# Designing a minibinder for a DUF4286 family protein

The target is a DUF4286 family protein from a Saprospiraceae bacterium.

Target sequence: MISYNVSVTIDSEIEQEWVEWMKTIHIPDVMATGCFTEYRFYKLMKPEDEEGLTFIMQYKALTMEDYHRYSTDHAPALQQETHKRYKDRFVAFRTIMVEV

Starting minibinder, 93 residues: GNFDAEDLEELLDENGLEYEEVGDGRYVVYFYDASIDELFEILIKIQQLKFRKPITQKYVLRFIFYDSDGKVTKQAVISLKPNSNEFDVEFLN

The site centers on the target's strand residues S7 to I10, T54 and F90 to T95. Around them lie H83, in a helix, and loop residues including L44, K46 and E50 to G52. The starting binder lays helix 2 across these strands, while its strand 5 and the preceding loop form backbone hydrogen bonds with target A92.

Every structure and every change in binding here is computed, not measured. Each step mutates the parent sequence, meaning the best design so far, and is compared with it.

## Strand 4 and helix 2

Problem 1. Does the S79K variant show enhanced predicted affinity over the starting design?

Solution. No, it is comparable. Binder position 79 lies in strand 4, and neither serine nor lysine keeps steady contact with the target, so the new charge probably has little to act on. The mutation is not kept.

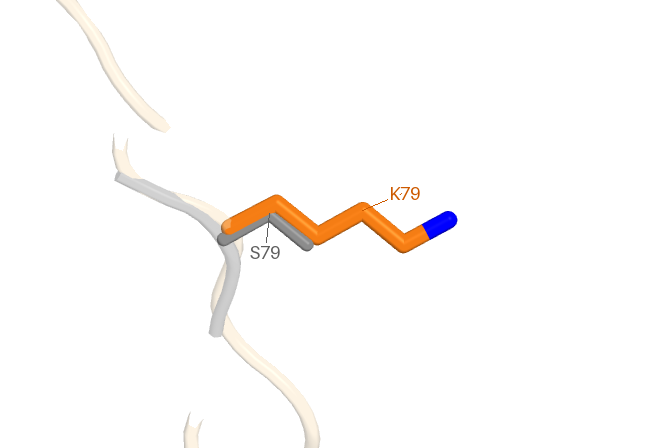
S79K has no target residue near enough to draw; close-ups show the old side chain in gray, the new one in orange and target residues in blue. Each close-up shows one of several predicted models, with close polar atoms joined by dashes; a bond that most other predictions lack is treated as absent in the text.

Problem 2. Describe the change in predicted affinity resulting from Q47I and F51L.

Solution. Predicted affinity rises. In helix 2, Q47 hydrogen bonds to target S7, T9 and the V91 backbone. Isoleucine gives up those bonds but still rests against target T9, V91 and F93. The smaller L51 keeps target T9, I10, F90 and V91, leaves D11 and G52, and reaches R89. Aliphatic side chains may suit this largely nonpolar patch, although neither mutation can be credited separately. Both enter the parent sequence.

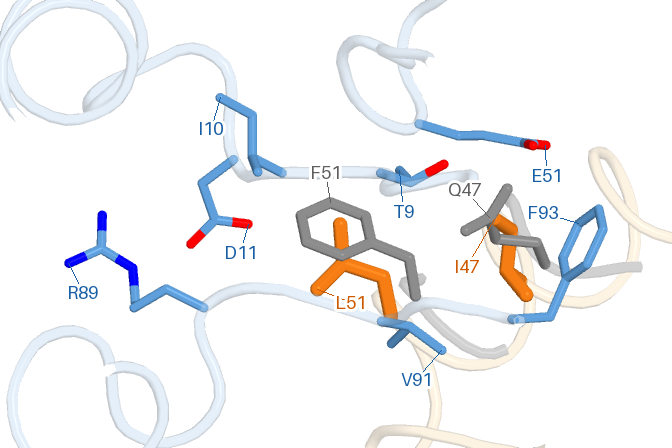
Q47I and F51L, with target T9, I10, R89, V91 and F93.

Problem 3. Suppose K50L were present. Would the design be predicted to become a poorer binder?

Solution. No, a better one. Both lysine and leucine at this helix 2 position touch target V91, but leucine presumably covers it without bringing a charge near the nonpolar patch. Binder I47 also gains target A92, and binder F87 shifts from target F93 to V91. K50L is carried forward.

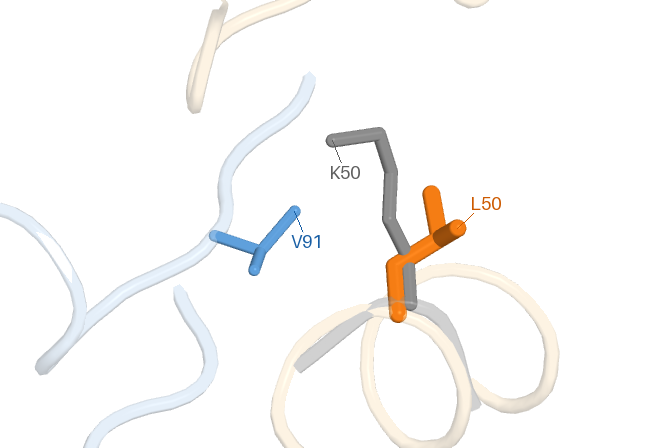
K50L, with target V91.

## Strand 5 and the face of helix 2

Problem 4. How is predicted binding affected by F87D?

Solution. Very negatively, and the variant has no reliable pose. In strand 5, F87 lies against target V91 while its backbone pairs with target A92 and R94. Aspartate is charged and a poor strand former, so it may undermine both packing and pairing. The parent sequence keeps F87.

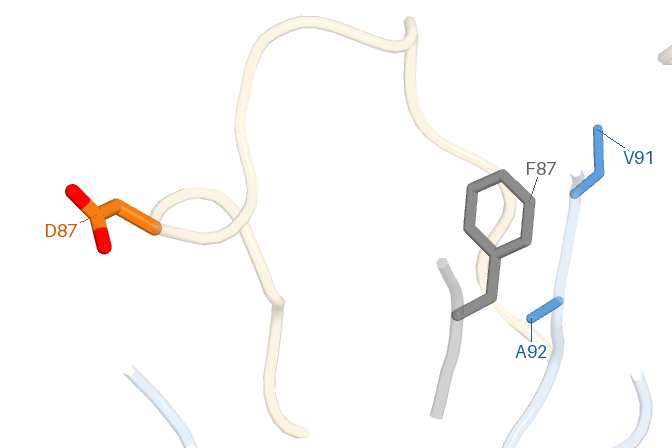
F87D laid onto the earlier design's pose, with target V91 and A92.

Problem 5. Determine whether the variant with F40T, L50F and D88N retains, exceeds or falls short of the parent sequence's predicted binding.

Solution. It falls far short, with no dependable placement on the target. Threonine replaces a helix 2 ring that touches target F93 and T95, phenylalanine adds bulk beside target V91, and asparagine removes the charge behind strand 5's salt bridge to target R94. Any of these could contribute, and none is kept.

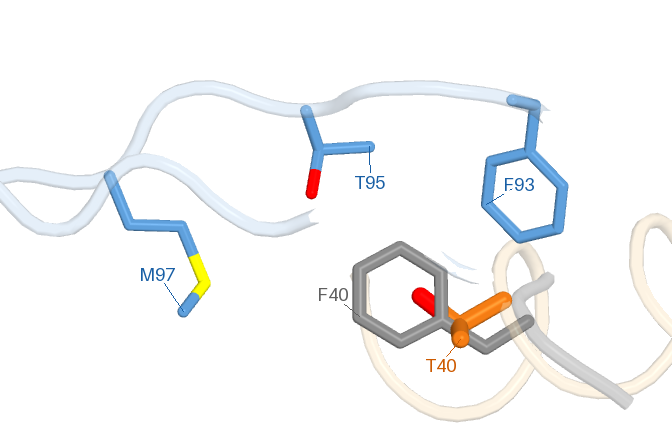
F40T, with target F93, T95 and M97.

Problem 6. Does the variant with L43K and I47V show enhanced predicted affinity over the parent sequence?

Solution. No, it is greatly diminished, and the pose is uncertain. In the parent sequence, both helix 2 residues touch target F93, and I47 also spans target V8, T9, V91 and A92. Lysine brings charge to this patch and valine may underfill it, but their effects cannot be separated. Both are dropped.

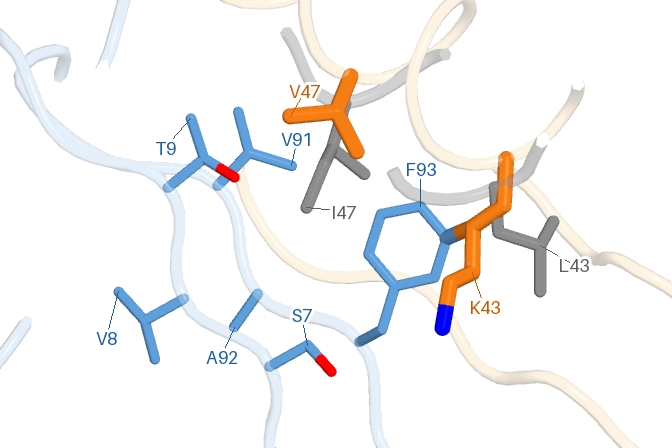
L43K and I47V, with target V8, T9, V91, A92 and F93.

Problem 7. Describe the change in predicted affinity resulting from L43I.

Solution. Predicted affinity falls sharply, and no convincing complex emerges. Isoleucine is as large and nonpolar as leucine, but it branches nearer the backbone and favors helices less. The fit against target F93, or within the binder itself, therefore seems to depend on shape. L43 stays.

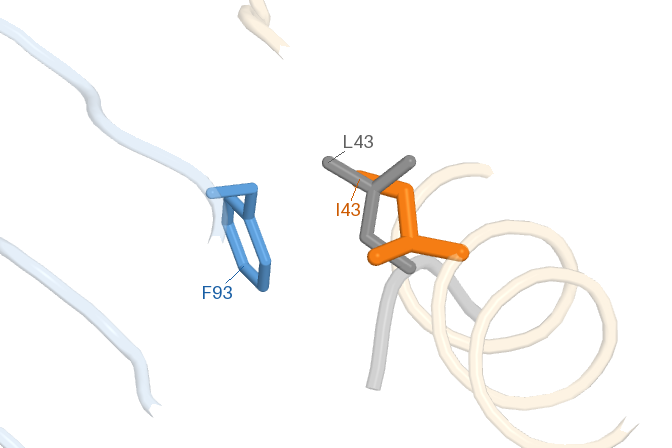
L43I, with target F93.

Problem 8. Suppose Q48D and F87L were present. Would the design be predicted to become a poorer binder?

Solution. Yes, a much poorer one. In helix 2, D48 trades glutamine's hydrogen bond to target T54 for a salt bridge with target K46 and a bond to the G52 backbone. L87 touches target F93 instead of V91 and still pairs with A92. However, binder positions 87 and 89 lose their backbone bonds to target R94, and binder D88 loses its salt bridge there. A loosened strand 5 may outweigh the new bonds. Neither mutation is kept.

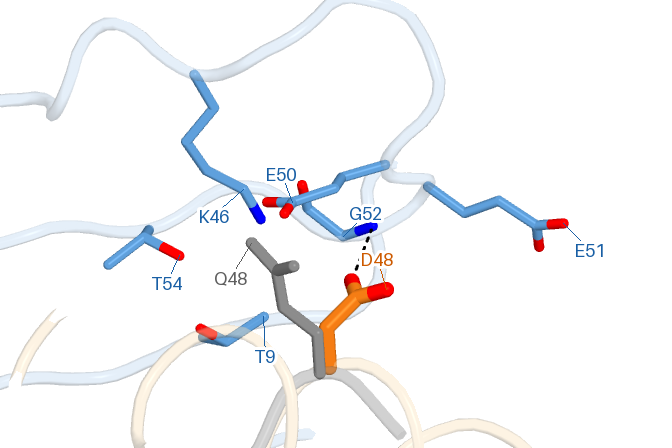
Q48D, with target T9, K46, G52 and T54.

Problem 9. How is predicted binding affected by L43F and F91R?

Solution. Very negatively, with no trustworthy pose. Phenylalanine may crowd the space that L43 occupies beside target F93, while arginine replaces the strand 5 ring resting on target T95 with a flexible, charged chain. Either could be responsible, so both are discarded.

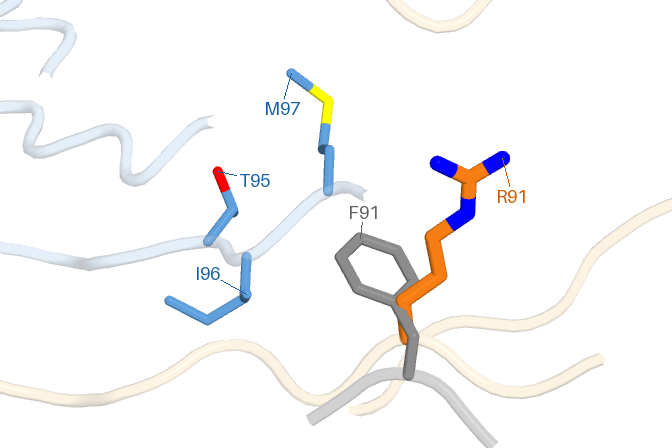
F91R, with target T95, I96 and M97.

## Along helix 2 and its neighbors

Problem 10. Determine whether the variant with F40Y and Q48R retains, exceeds or falls short of the parent sequence's predicted binding.

Solution. It retains it. Y40 keeps the ring's contacts with target F93 and T95 and adds a hydrogen bond to T95. R48 still touches target T9 but loses the bond to T54 and approaches the like charge of target K46. Gains and losses may cancel. The parent sequence is unchanged.

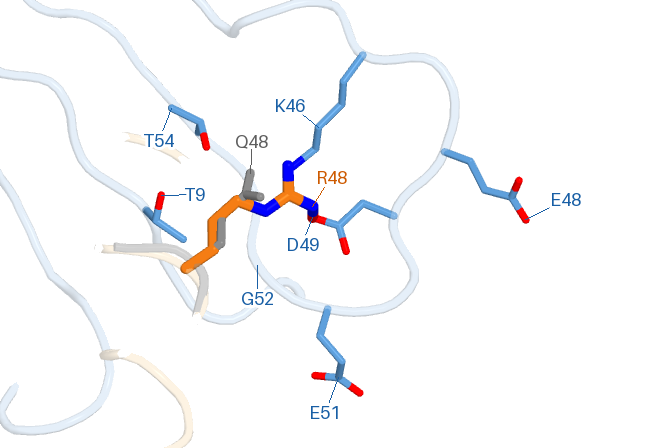
Q48R, with target T9, K46, E51 and T54.

Problem 11. Does the I44M variant show enhanced predicted affinity over the parent sequence?

Solution. No, it is greatly diminished, and the binder cannot be placed with confidence. Binder I44 nestles among target L44, T54 and F93. The longer, unbranched methionine may fit poorly in a space suited to a compact side chain. It is not kept.

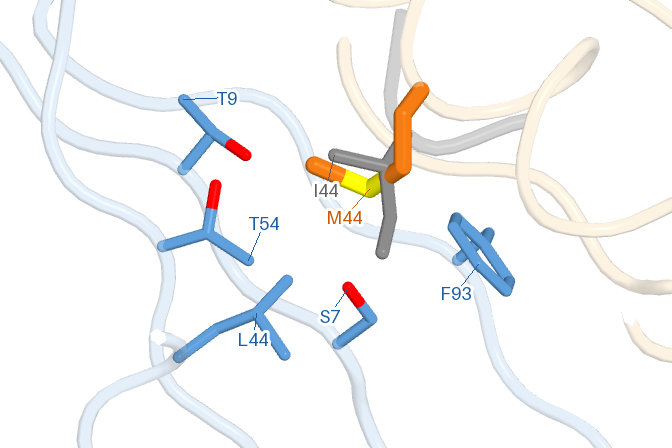
I44M, with target L44, T54 and F93.

Problem 12. Describe the change in predicted affinity resulting from I44V.

Solution. Predicted affinity holds steady. Valine touches the same target residues, L44, T54 and F93, and shares isoleucine's branching near the backbone. This spot apparently tolerates a shorter side chain more readily than a longer one. With no clear gain, I44 stays.

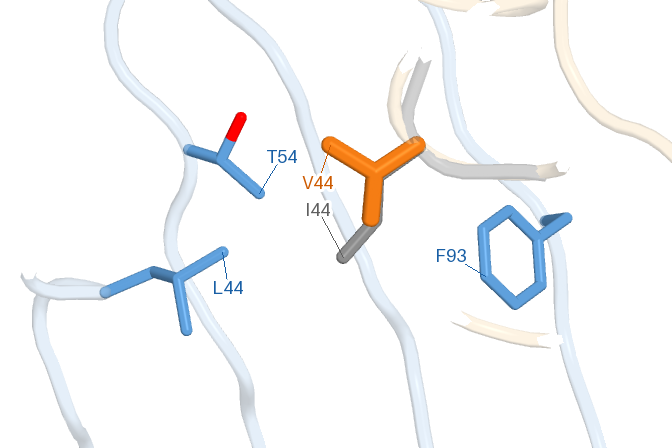
I44V, with target L44, T54 and F93.

Problem 13. Suppose I47Q, L50K and N85V were present. Would the design be predicted to become a poorer binder?

Solution. Yes, a far poorer one, without a reliable pose. I47Q and L50K restore the starting polar residues over target V91, which probably undoes earlier gains. In the loop before strand 5, valine cannot make N85's side-chain hydrogen bond to the target F90 backbone. The share of each is unknown, and all are dropped.

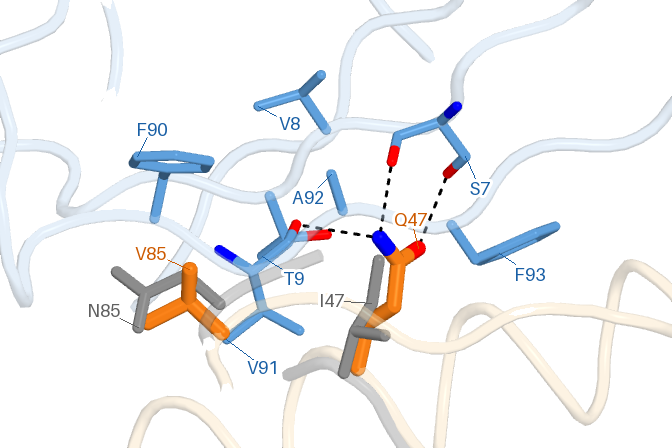
I47Q and N85V, with target T9, F90, V91, A92 and F93.

## The rim of the interface

Problem 14. How is predicted binding affected by Q48K, E86N and D88E?

Solution. Very negatively. K48 exchanges the hydrogen bond to target T54 for a salt bridge with target D49. In strand 5, N86 leaves target F90 and holds R94 by a hydrogen bond instead of a salt bridge, while the longer E88 only grazes target Y67 and R94. Losing the charge pairing with R94 may matter, but no mutation is isolated. None is kept.

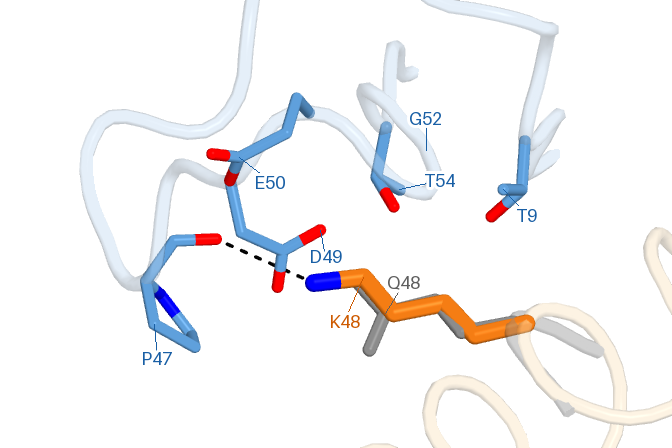
Q48K, with target T9, D49, E50 and T54.

Problem 15. Determine whether the variant with Q48R, Y66I and N85S retains, exceeds or falls short of the parent sequence's predicted binding.

Solution. It exceeds it. Here R48 preserves the hydrogen bond to target T54, lies along K46, and adds a salt bridge with E50 and a bond to the E51 backbone. S85 loses the bond to the target F90 backbone but still touches F90 and pairs with A92. Position 66, in strand 3, has no lasting target contact before or after.

Arginine's reach into the target's acidic loop is a plausible benefit, but Q48R brings no net gain in step 10, so the credit is uncertain. All three mutations enter the parent sequence.

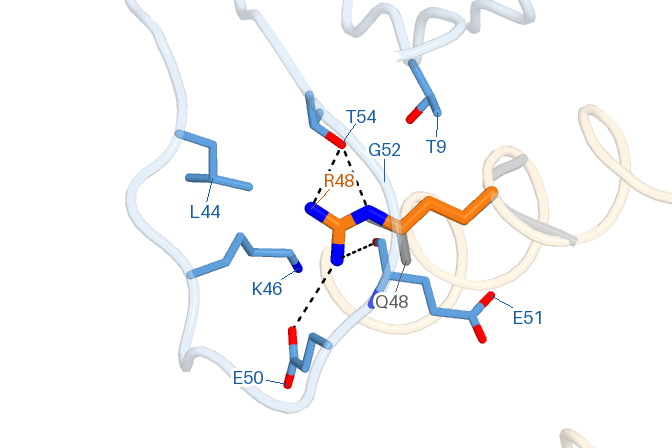
Q48R, with target T9, K46, E50, E51 and T54.

Problem 16. Does the F40N variant show enhanced predicted affinity over the parent sequence?

Solution. No, it is comparable. F40 rests on target T95, whereas the smaller, polar asparagine only brushes F93 and T95. The ring thus appears dispensable, which suggests that its loss alone does not explain step 5. The parent sequence is unchanged.

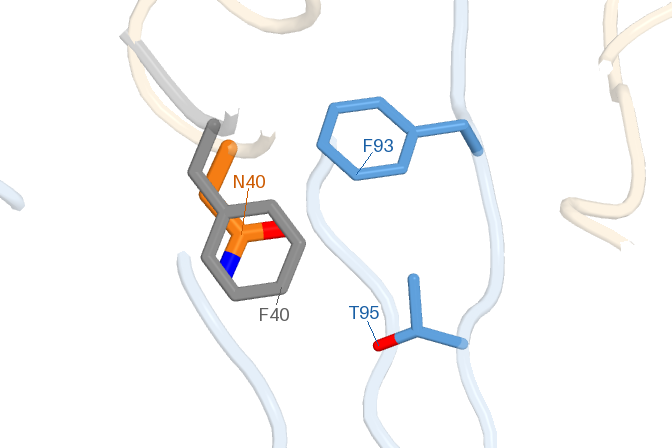
F40N, with target F93 and T95.

Problem 17. Describe the change in predicted affinity resulting from I47T and F87H.

Solution. Predicted affinity falls. T47 hydrogen bonds to target T9 and still touches V91 and F93, but loses V8. H87 preserves the backbone pairing with target A92 and R94 but no longer contacts F93. Both mutations make the center more polar, and the new bond seems not to repay the lost packing. Neither is kept.

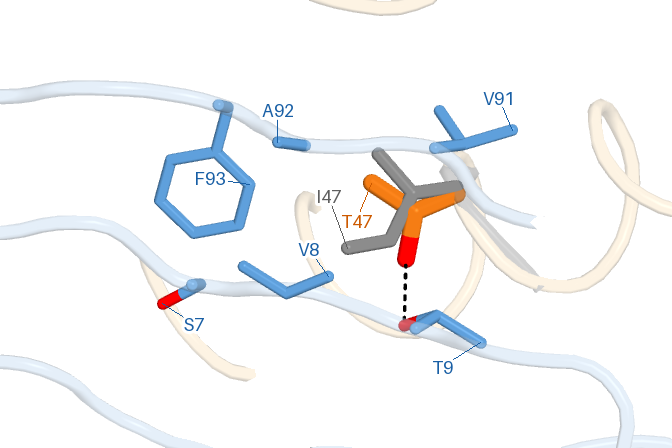
I47T, with target V8, T9, V91 and F93.

Problem 18. Suppose F40N, K81E and E86S were present. Would the design be predicted to become a poorer binder?

Solution. No, a better one. N40 again only skims target F93 and T95, and loop position 81 makes no steady target contact with either charge. S86 gives up glutamate's hydrogen bond to target H83, contact with F90 and salt bridge with R94. It stays against target A92 and hydrogen bonds to R94.

These contacts do not explain the gain. Since F40N alone changes little, K81E, E86S or the combination is the likelier source. All three are carried forward.

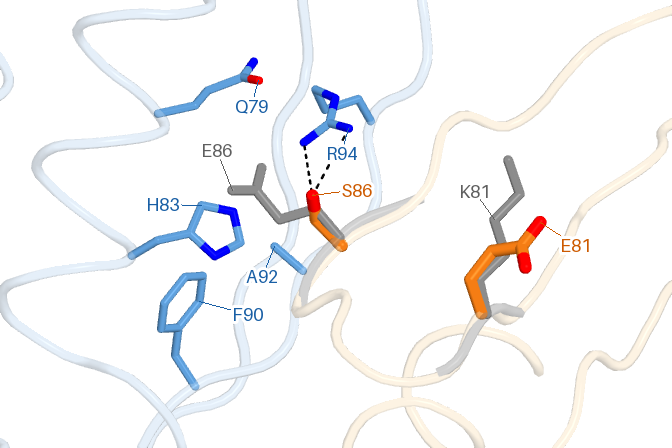
E86S and K81E, with target H83, F90, A92 and R94.

## What this target wants from a binder

The best design comes from step 18 and is predicted to bind far better than the start. It carries F40N, Q47I, Q48R, K50L, F51L, Y66I, K81E, N85S and E86S.

Final sequence: GNFDAEDLEELLDENGLEYEEVGDGRYVVYFYDASIDELNEILIKIIRLLLRKPITQKYVLRFIFIDSDGKVTKQAVISLEPNSSSFDVEFLN

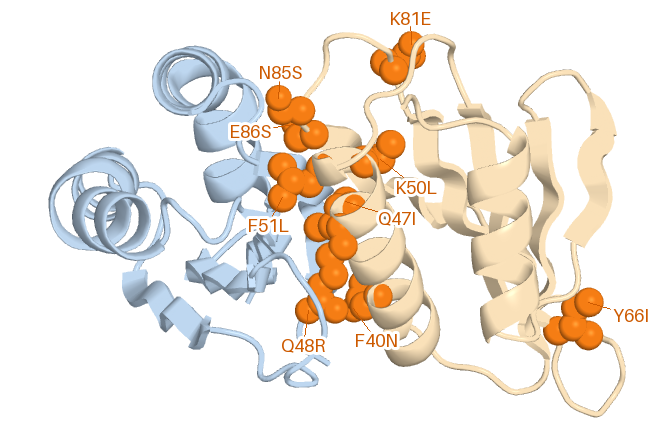
The whole final complex, with the target in pale blue, the binder in pale orange and side chains that differ from the start as orange spheres.

The predictions favor an aliphatic face on helix 2 over target T9, V91 and F93: leucine at binder position 43, isoleucine or valine at 44, isoleucine at 47, and leucine at 50 and 51. Shape appears to matter as much as hydrophobicity, since L43I and I44M each cause a large predicted loss.

They also favor keeping binder strand 5 paired with target A92 and R94, with phenylalanine at binder position 87. The best design retains binder D88 against target R94 and binder F91 against target T95, though neither is tested alone. At the rim, it uses arginine at 48 to reach target E50 and T54, and serines at 85 and 86, all adopted in combinations. Binder position 40 does not seem to need a ring.

The predictions argue against polar or charged side chains over the nonpolar center, and against mutations that loosen the strand pairing, even when they add a hydrogen bond or salt bridge.